# Substitutions at an antibody interface with ApaG

The target is the bacterial protein ApaG: MITEVTEGIKISVDTAYEPTHSQPVNSMFLFSYTITIENCGSETVRLLRRHWHIFESSGEKREVEGKGVVGEQPTLDPGDSHEYTSACDLSTEIGKMHGTYLMERSNTGERFYVNIPEFVMVVPHALN

The starting antibody Fv, with each chain numbered sequentially, is: VH: QVQLQESGPGLVKPSETLSLTCTVSGFFKSYYFWHWVRQAPGKGLEWLGVINYKGKTDYNTPFTSRLTISVDTSKNQFSLKLSSVTAADTAVYYCARTLNQLFEHWGQGTLVTVSS VL: EIVLTQSPDFQSVTPKEKVTITCRASQSVEILLHWYQQKPDQSPKLLIKHASQSLSGIPSRFSGSGSGTDFTLTINSLEAEDAATYYCQQTDDYPLTFGQGTKLEIK

All structures and binding effects described here are computational predictions, with no experimental measurement behind them.

## The heavy-chain loops at target S86 and A87

The first candidate carries heavy-chain N100D in CDR-H3, and the modelled interaction gets weaker. The original asparagine hydrogen-bonds to target S86 and the backbone of target A87, whereas the variant cannot be placed reliably. Aspartate is similar in size but charged and has no side-chain hydrogen-bond donor, which probably suits these partners less well. The starting design remains the parent sequence.

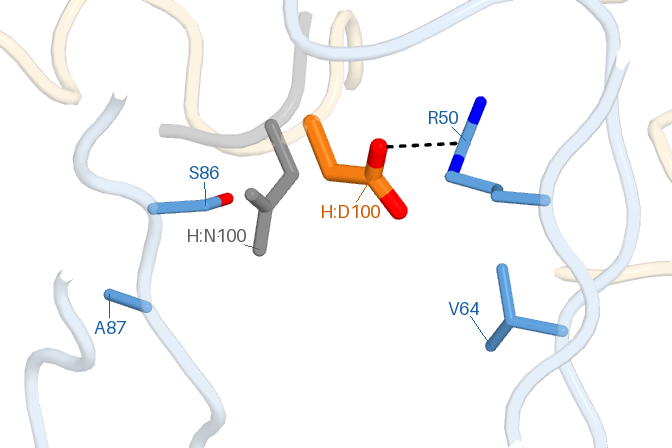
Heavy-chain N100D near target R50, V64, S86 and A87, with the old side chain in gray, the new one in orange and target residues in blue. Throughout, dashed lines are the polar contacts of just the one model drawn; some don't hold up in repeat predictions, and the text doesn't count them.

Heavy-chain Y31F, in CDR-H1, strengthens the modelled interaction and enters the parent sequence. Tyrosine hydrogen-bonds to target E18 and lies against target E18, S32, T85, S86 and A87. Phenylalanine gives up the bond and, in this model, the A87 contact, but keeps the rest. The ring therefore appears to matter more than the hydroxyl, which may be costly to remove from water.

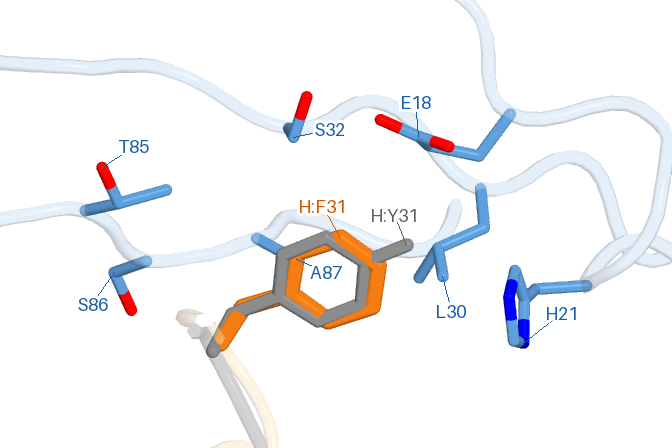
Heavy-chain Y31F among target E18, H21, L30, S32, T85, S86 and A87.

## The CDR1 loops and their neighbours

Combining heavy-chain Y32W with light-chain E30D+L32F+D92Y makes the modelled interaction far weaker, so none is kept. In the parent sequence, heavy-chain Y32 rests on target H21 and hydrogen-bonds to it. Light-chain E30 forms a salt bridge with target R49, light-chain L32 grazes target R50 and V64 to G66, and light-chain D92 bonds to the target K67 backbone. Three larger side chains may crowd the interface, but the candidate has no dependable binding geometry and no single substitution can be blamed.

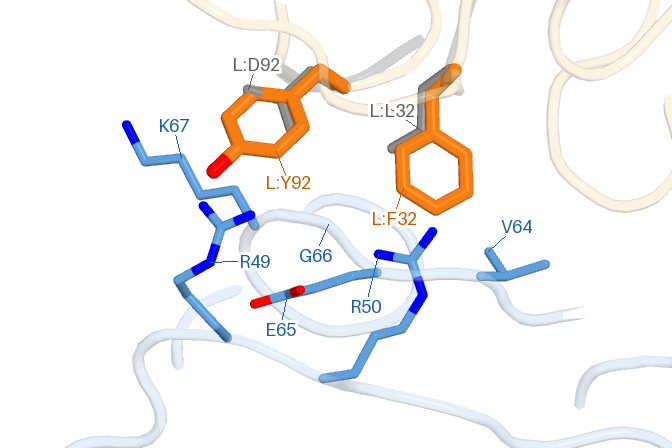
Light-chain L32F+D92Y laid onto the parent pose, near target R49, R50 and V64 to K67.

With heavy-chain F33R+T57A, the modelled interaction gets stronger, and both substitutions are carried forward. Arginine in CDR-H1 lies against target V70 as phenylalanine did, while position 57 in CDR-H2 has no lasting target contact in either form. Elsewhere, heavy-chain S30 meets target T85, and heavy-chain D58 approaches the similarly charged target E72. These mixed changes do not clearly explain the gain or show which substitution supplies it.

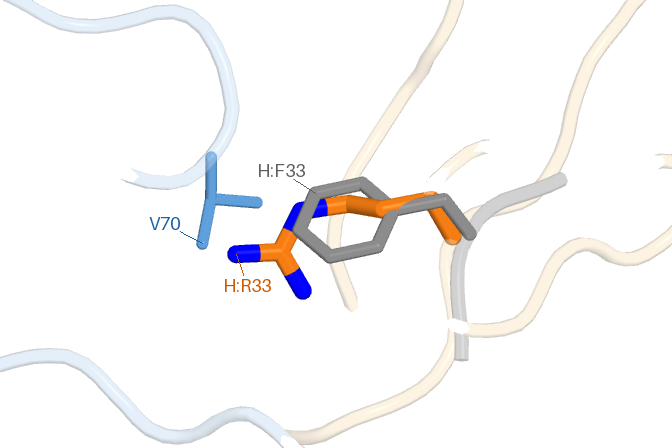
Heavy-chain F33R beside target V70.

Heavy-chain F31Q+K56M gives a much weaker modelled interaction and is set aside. The parent's heavy-chain F31 now covers target E18, H21, L30, S32 and T85 to A87, and heavy-chain K56 in CDR-H2 forms a salt bridge with target E72. The candidate's placement is uncertain. Losing the broad aromatic surface, the positive charge or both could account for the result.

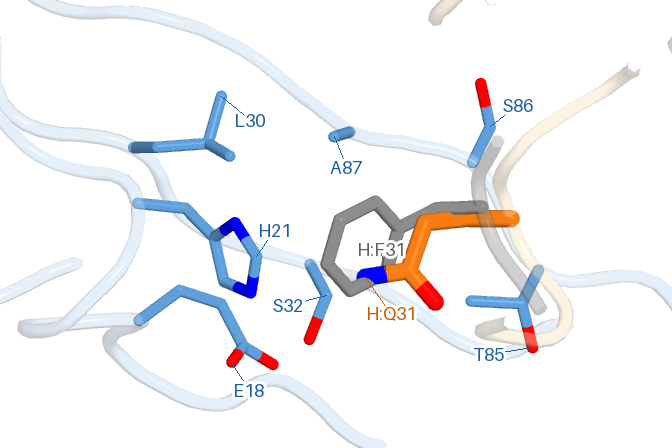
Heavy-chain F31Q laid onto the parent pose, among target E18, H21, L30, S32 and T85 to A87.

Light-chain I31F, in CDR-L1, greatly weakens the modelled interaction, leaving the parent sequence unchanged. Isoleucine only brushes target E63, and phenylalanine finds no stable partner. However, light-chain E30 loses its packing against target E65, and light-chain D92 loses its bond to the target K67 backbone. The bulky ring seems to act indirectly, by disturbing nearby loop contacts.

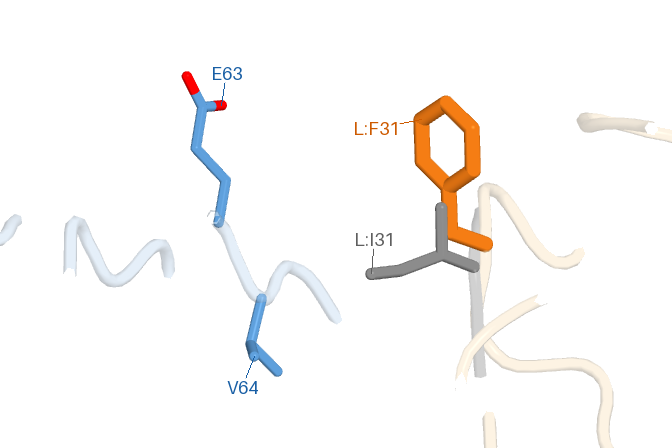
Light-chain I31F near target E63 and V64.

The next candidate carries heavy-chain S30Q+N100L, and its modelled interaction is far weaker. In the parent sequence, which is retained, the serine touches target T85 and the asparagine bonds to target S86 and A87. No trustworthy pose emerges for the variant. Leucine's side chain cannot form those hydrogen bonds, which fits the earlier aspartate result, although the longer glutamine may also contribute.

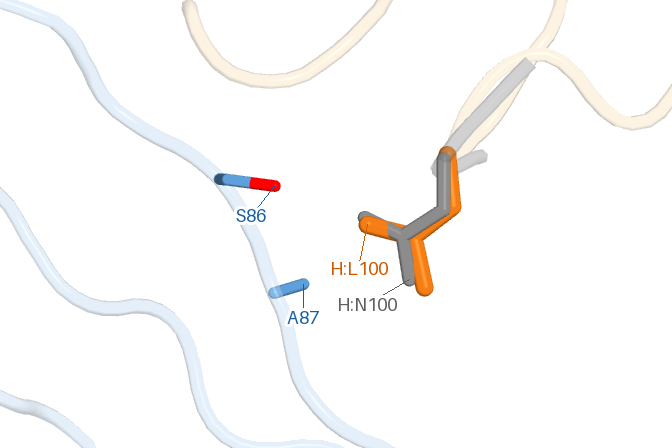
Heavy-chain N100L beside target S86 and A87.

Heavy-chain F31D+Y32F together with light-chain Q53V+D92L sharply weakens the modelled interaction and is not adopted. With no reliable pose, only the former contacts offer guidance. Aspartate replaces the heavy-chain F31 ring beside the acidic target E18, heavy-chain Y32 loses its hydroxyl near target H21, and leucine replaces a polar partner of the target K67 backbone. Light-chain Q53, in CDR-L2, has no persistent contact to lose. Lost packing and charge repulsion are plausible causes, but the effects cannot be separated.

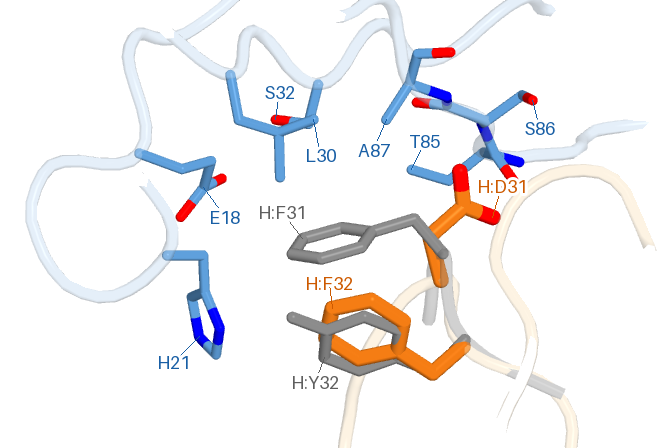
Heavy-chain F31D+Y32F laid onto the parent pose, among target E18, H21, L30, S32 and T85 to A87.

With light-chain E30T in CDR-L1, the modelled interaction grows stronger, and this candidate becomes the parent sequence. Glutamate forms a salt bridge with target R49 but also sits against the negatively charged target E65. Threonine stays against E65 and hydrogen-bonds to its backbone, while heavy-chain D58 no longer lies close to target E72. Reduced repulsion and the new bond apparently outweigh the lost salt bridge.

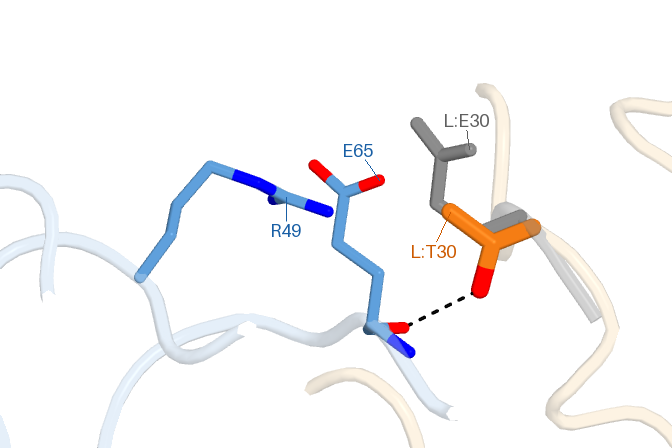
Light-chain E30T with target R49 and E65.

## CDR-H1 around target H21

Heavy-chain Y32D yields a weaker modelled interaction and is not retained. Aspartate still hydrogen-bonds to target H21 but lacks the ring's packing, and heavy-chain S30 loses contact with target T85. In return, heavy-chain K29 forms a salt bridge with target E18, and heavy-chain R97 and L99 reach target H21. That these gains fall short suggests that an aromatic surface against the histidine is valuable.

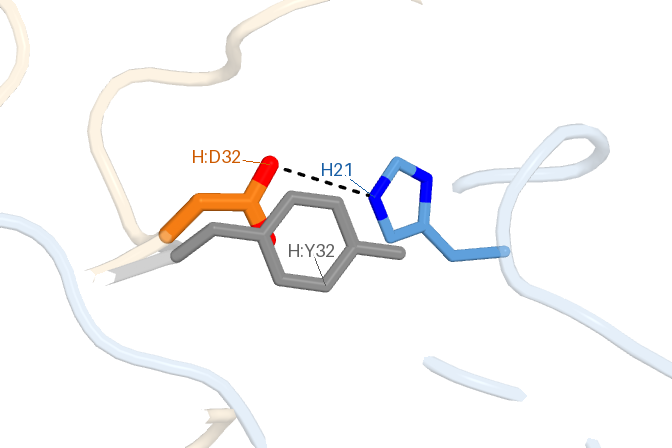
Heavy-chain Y32D beside target H21.

Heavy-chain K29N leaves the modelled interaction essentially unchanged, and the parent sequence keeps its lysine. Packing against target H21 gives way to a hydrogen bond with the same residue, and heavy-chain K56 gains packing against target E72. The trade appears roughly even.

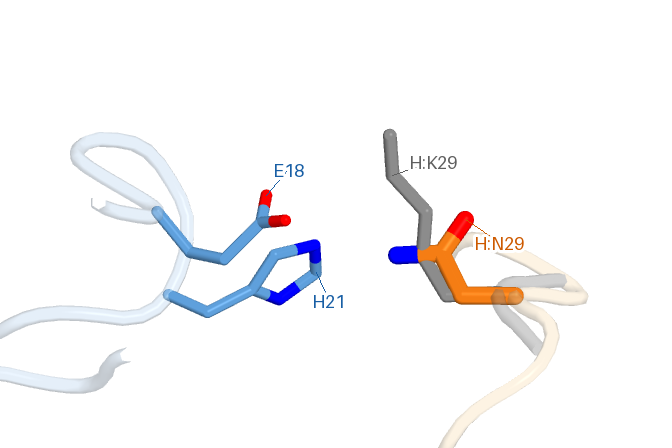
Heavy-chain K29N near target E18 and H21.

When heavy-chain K29Y+F31R+R33Y is joined by light-chain Y94S, the modelled interaction becomes far weaker, and the parent sequence stands. The antibody shifts on the target. Heavy-chain Y29 engages target E18 in place of H21, heavy-chain R31 forms a salt bridge with target D14 and hydrogen bonds with target S32 and T34, and heavy-chain Y33 contacts target V70 and T85. Light-chain position 94 stays against target G71. However, most of the former heavy-chain F31 packing disappears, as do the heavy-chain N100 bonds to target S86 and A87. The new polar contacts seem a poor replacement for these.

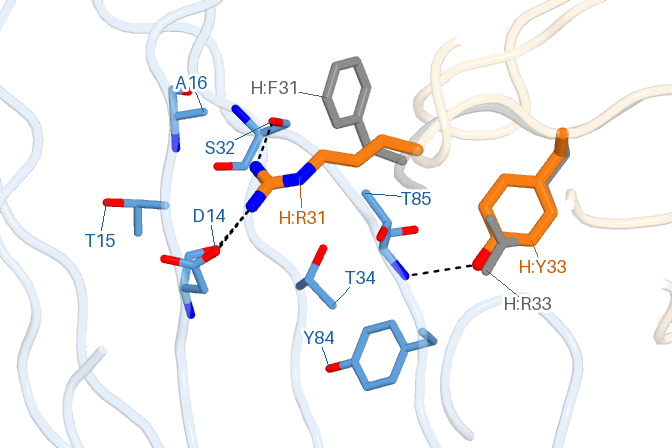
Heavy-chain F31R+R33Y, with the parent antibody laid onto the new pose, near target D14, S32, T34 and T85.

## Charged sites at target E72, R49 and E18

Under heavy-chain K56D, the modelled interaction weakens, so lysine stays. The salt bridge from CDR-H2 to target E72 disappears, and aspartate makes no sustained contact in its place. This isolated charge reversal supports a preference for a positive residue opposite that glutamate.

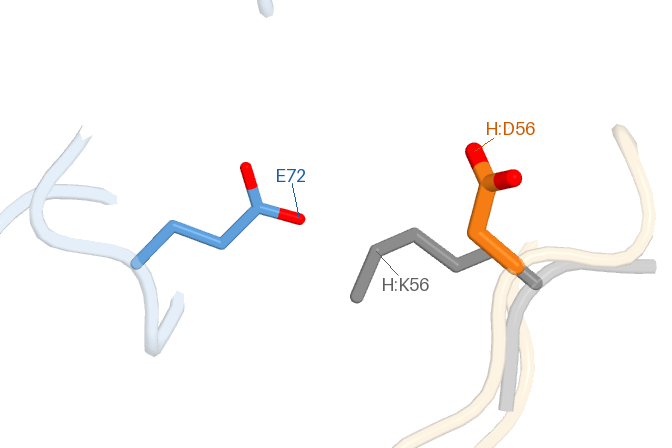
Heavy-chain K56D with target E72.

Light-chain D92E, in CDR-L3, produces a stronger modelled interaction and joins the parent sequence. Glutamate preserves the bond to the target K67 backbone while adding packing against target G66 and a salt bridge with target R49. Heavy-chain R33, whose contact with target V70 had loosened, settles against it again. The extra methylene probably provides the reach to target R49, which lost its earlier partner with light-chain E30T.

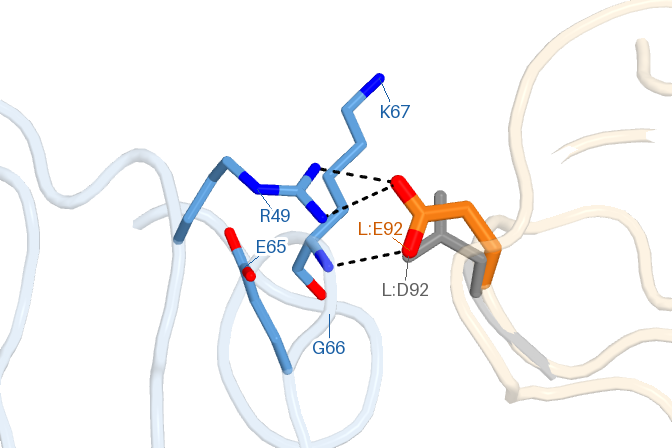
Light-chain D92E near target R49, E65, G66 and K67.

Heavy-chain K29E+S30K+Y32F+L99I makes the modelled interaction stronger, and all four substitutions are kept. Heavy-chain E29 adds a hydrogen bond to the existing contact with target H21, despite lying near the negative target E18. Heavy-chain K30, F32 and I99 preserve packing against target T85, H21 and L30, respectively, although phenylalanine loses the tyrosine's hydrogen bond. Position 29 may take over that bonding role, but the gain belongs to the group as a whole.

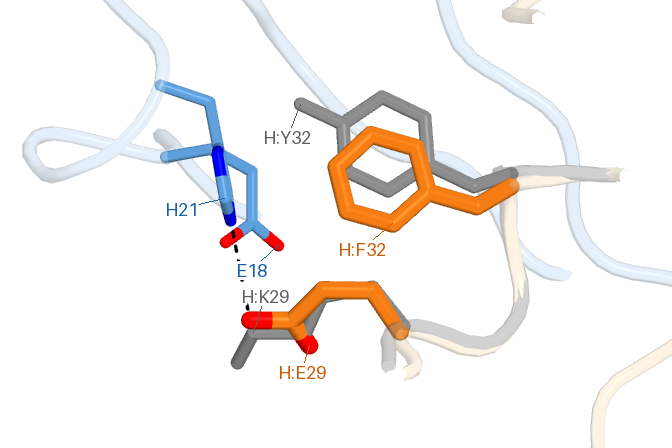
Heavy-chain K29E+Y32F beside target E18 and H21.

## The whole interface

This last candidate is the best overall, with a confidently predicted interface and a modelled interaction far stronger than that of the starting design. It carries heavy-chain K29E+S30K+Y31F+Y32F+F33R+T57A+L99I and light-chain E30T+D92E.

Its sequence is: VH: QVQLQESGPGLVKPSETLSLTCTVSGFFEKFFRWHWVRQAPGKGLEWLGVINYKGKADYNTPFTSRLTISVDTSKNQFSLKLSSVTAADTAVYYCARTINQLFEHWGQGTLVTVSS VL: EIVLTQSPDFQSVTPKEKVTITCRASQSVTILLHWYQQKPDQSPKLLIKHASQSLSGIPSRFSGSGSGTDFTLTINSLEAEDAATYYCQQTEDYPLTFGQGTKLEIK

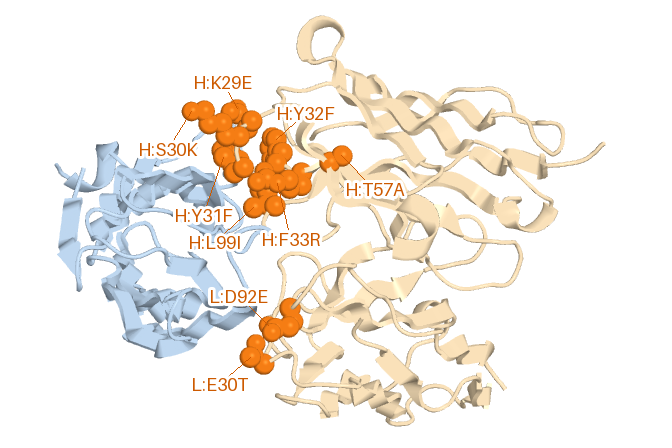
The final complex, with the target in pale blue, the antibody in pale orange and side chains that differ from the start as orange spheres.

The predictions favor a binder built around a phenylalanine at heavy-chain 31, spread over target S32, T85 to A87 and their neighbours, and a neutral amide at heavy-chain 100, bonded to target S86 and A87. Target H21 is best served by tyrosine or phenylalanine at heavy-chain 32, with a hydrogen bond supplied from there or from heavy-chain 29. An aliphatic residue at heavy-chain 99 covers target L30.

Around these contacts, the models favor matched charges: lysine at heavy-chain 56 for target E72, glutamate at light-chain 92 for target R49, and a small, neutral, polar residue at light-chain 30 beside target E65. Light-chain K49 and D93 keep salt bridges to target D89 and K67, though neither position is tested. The predictions disfavor aspartate at heavy-chain 32, 56 or 100, a bulky ring at light-chain 31, and combinations that remove the heavy-chain F31 ring or N100 amide, even when new polar contacts appear.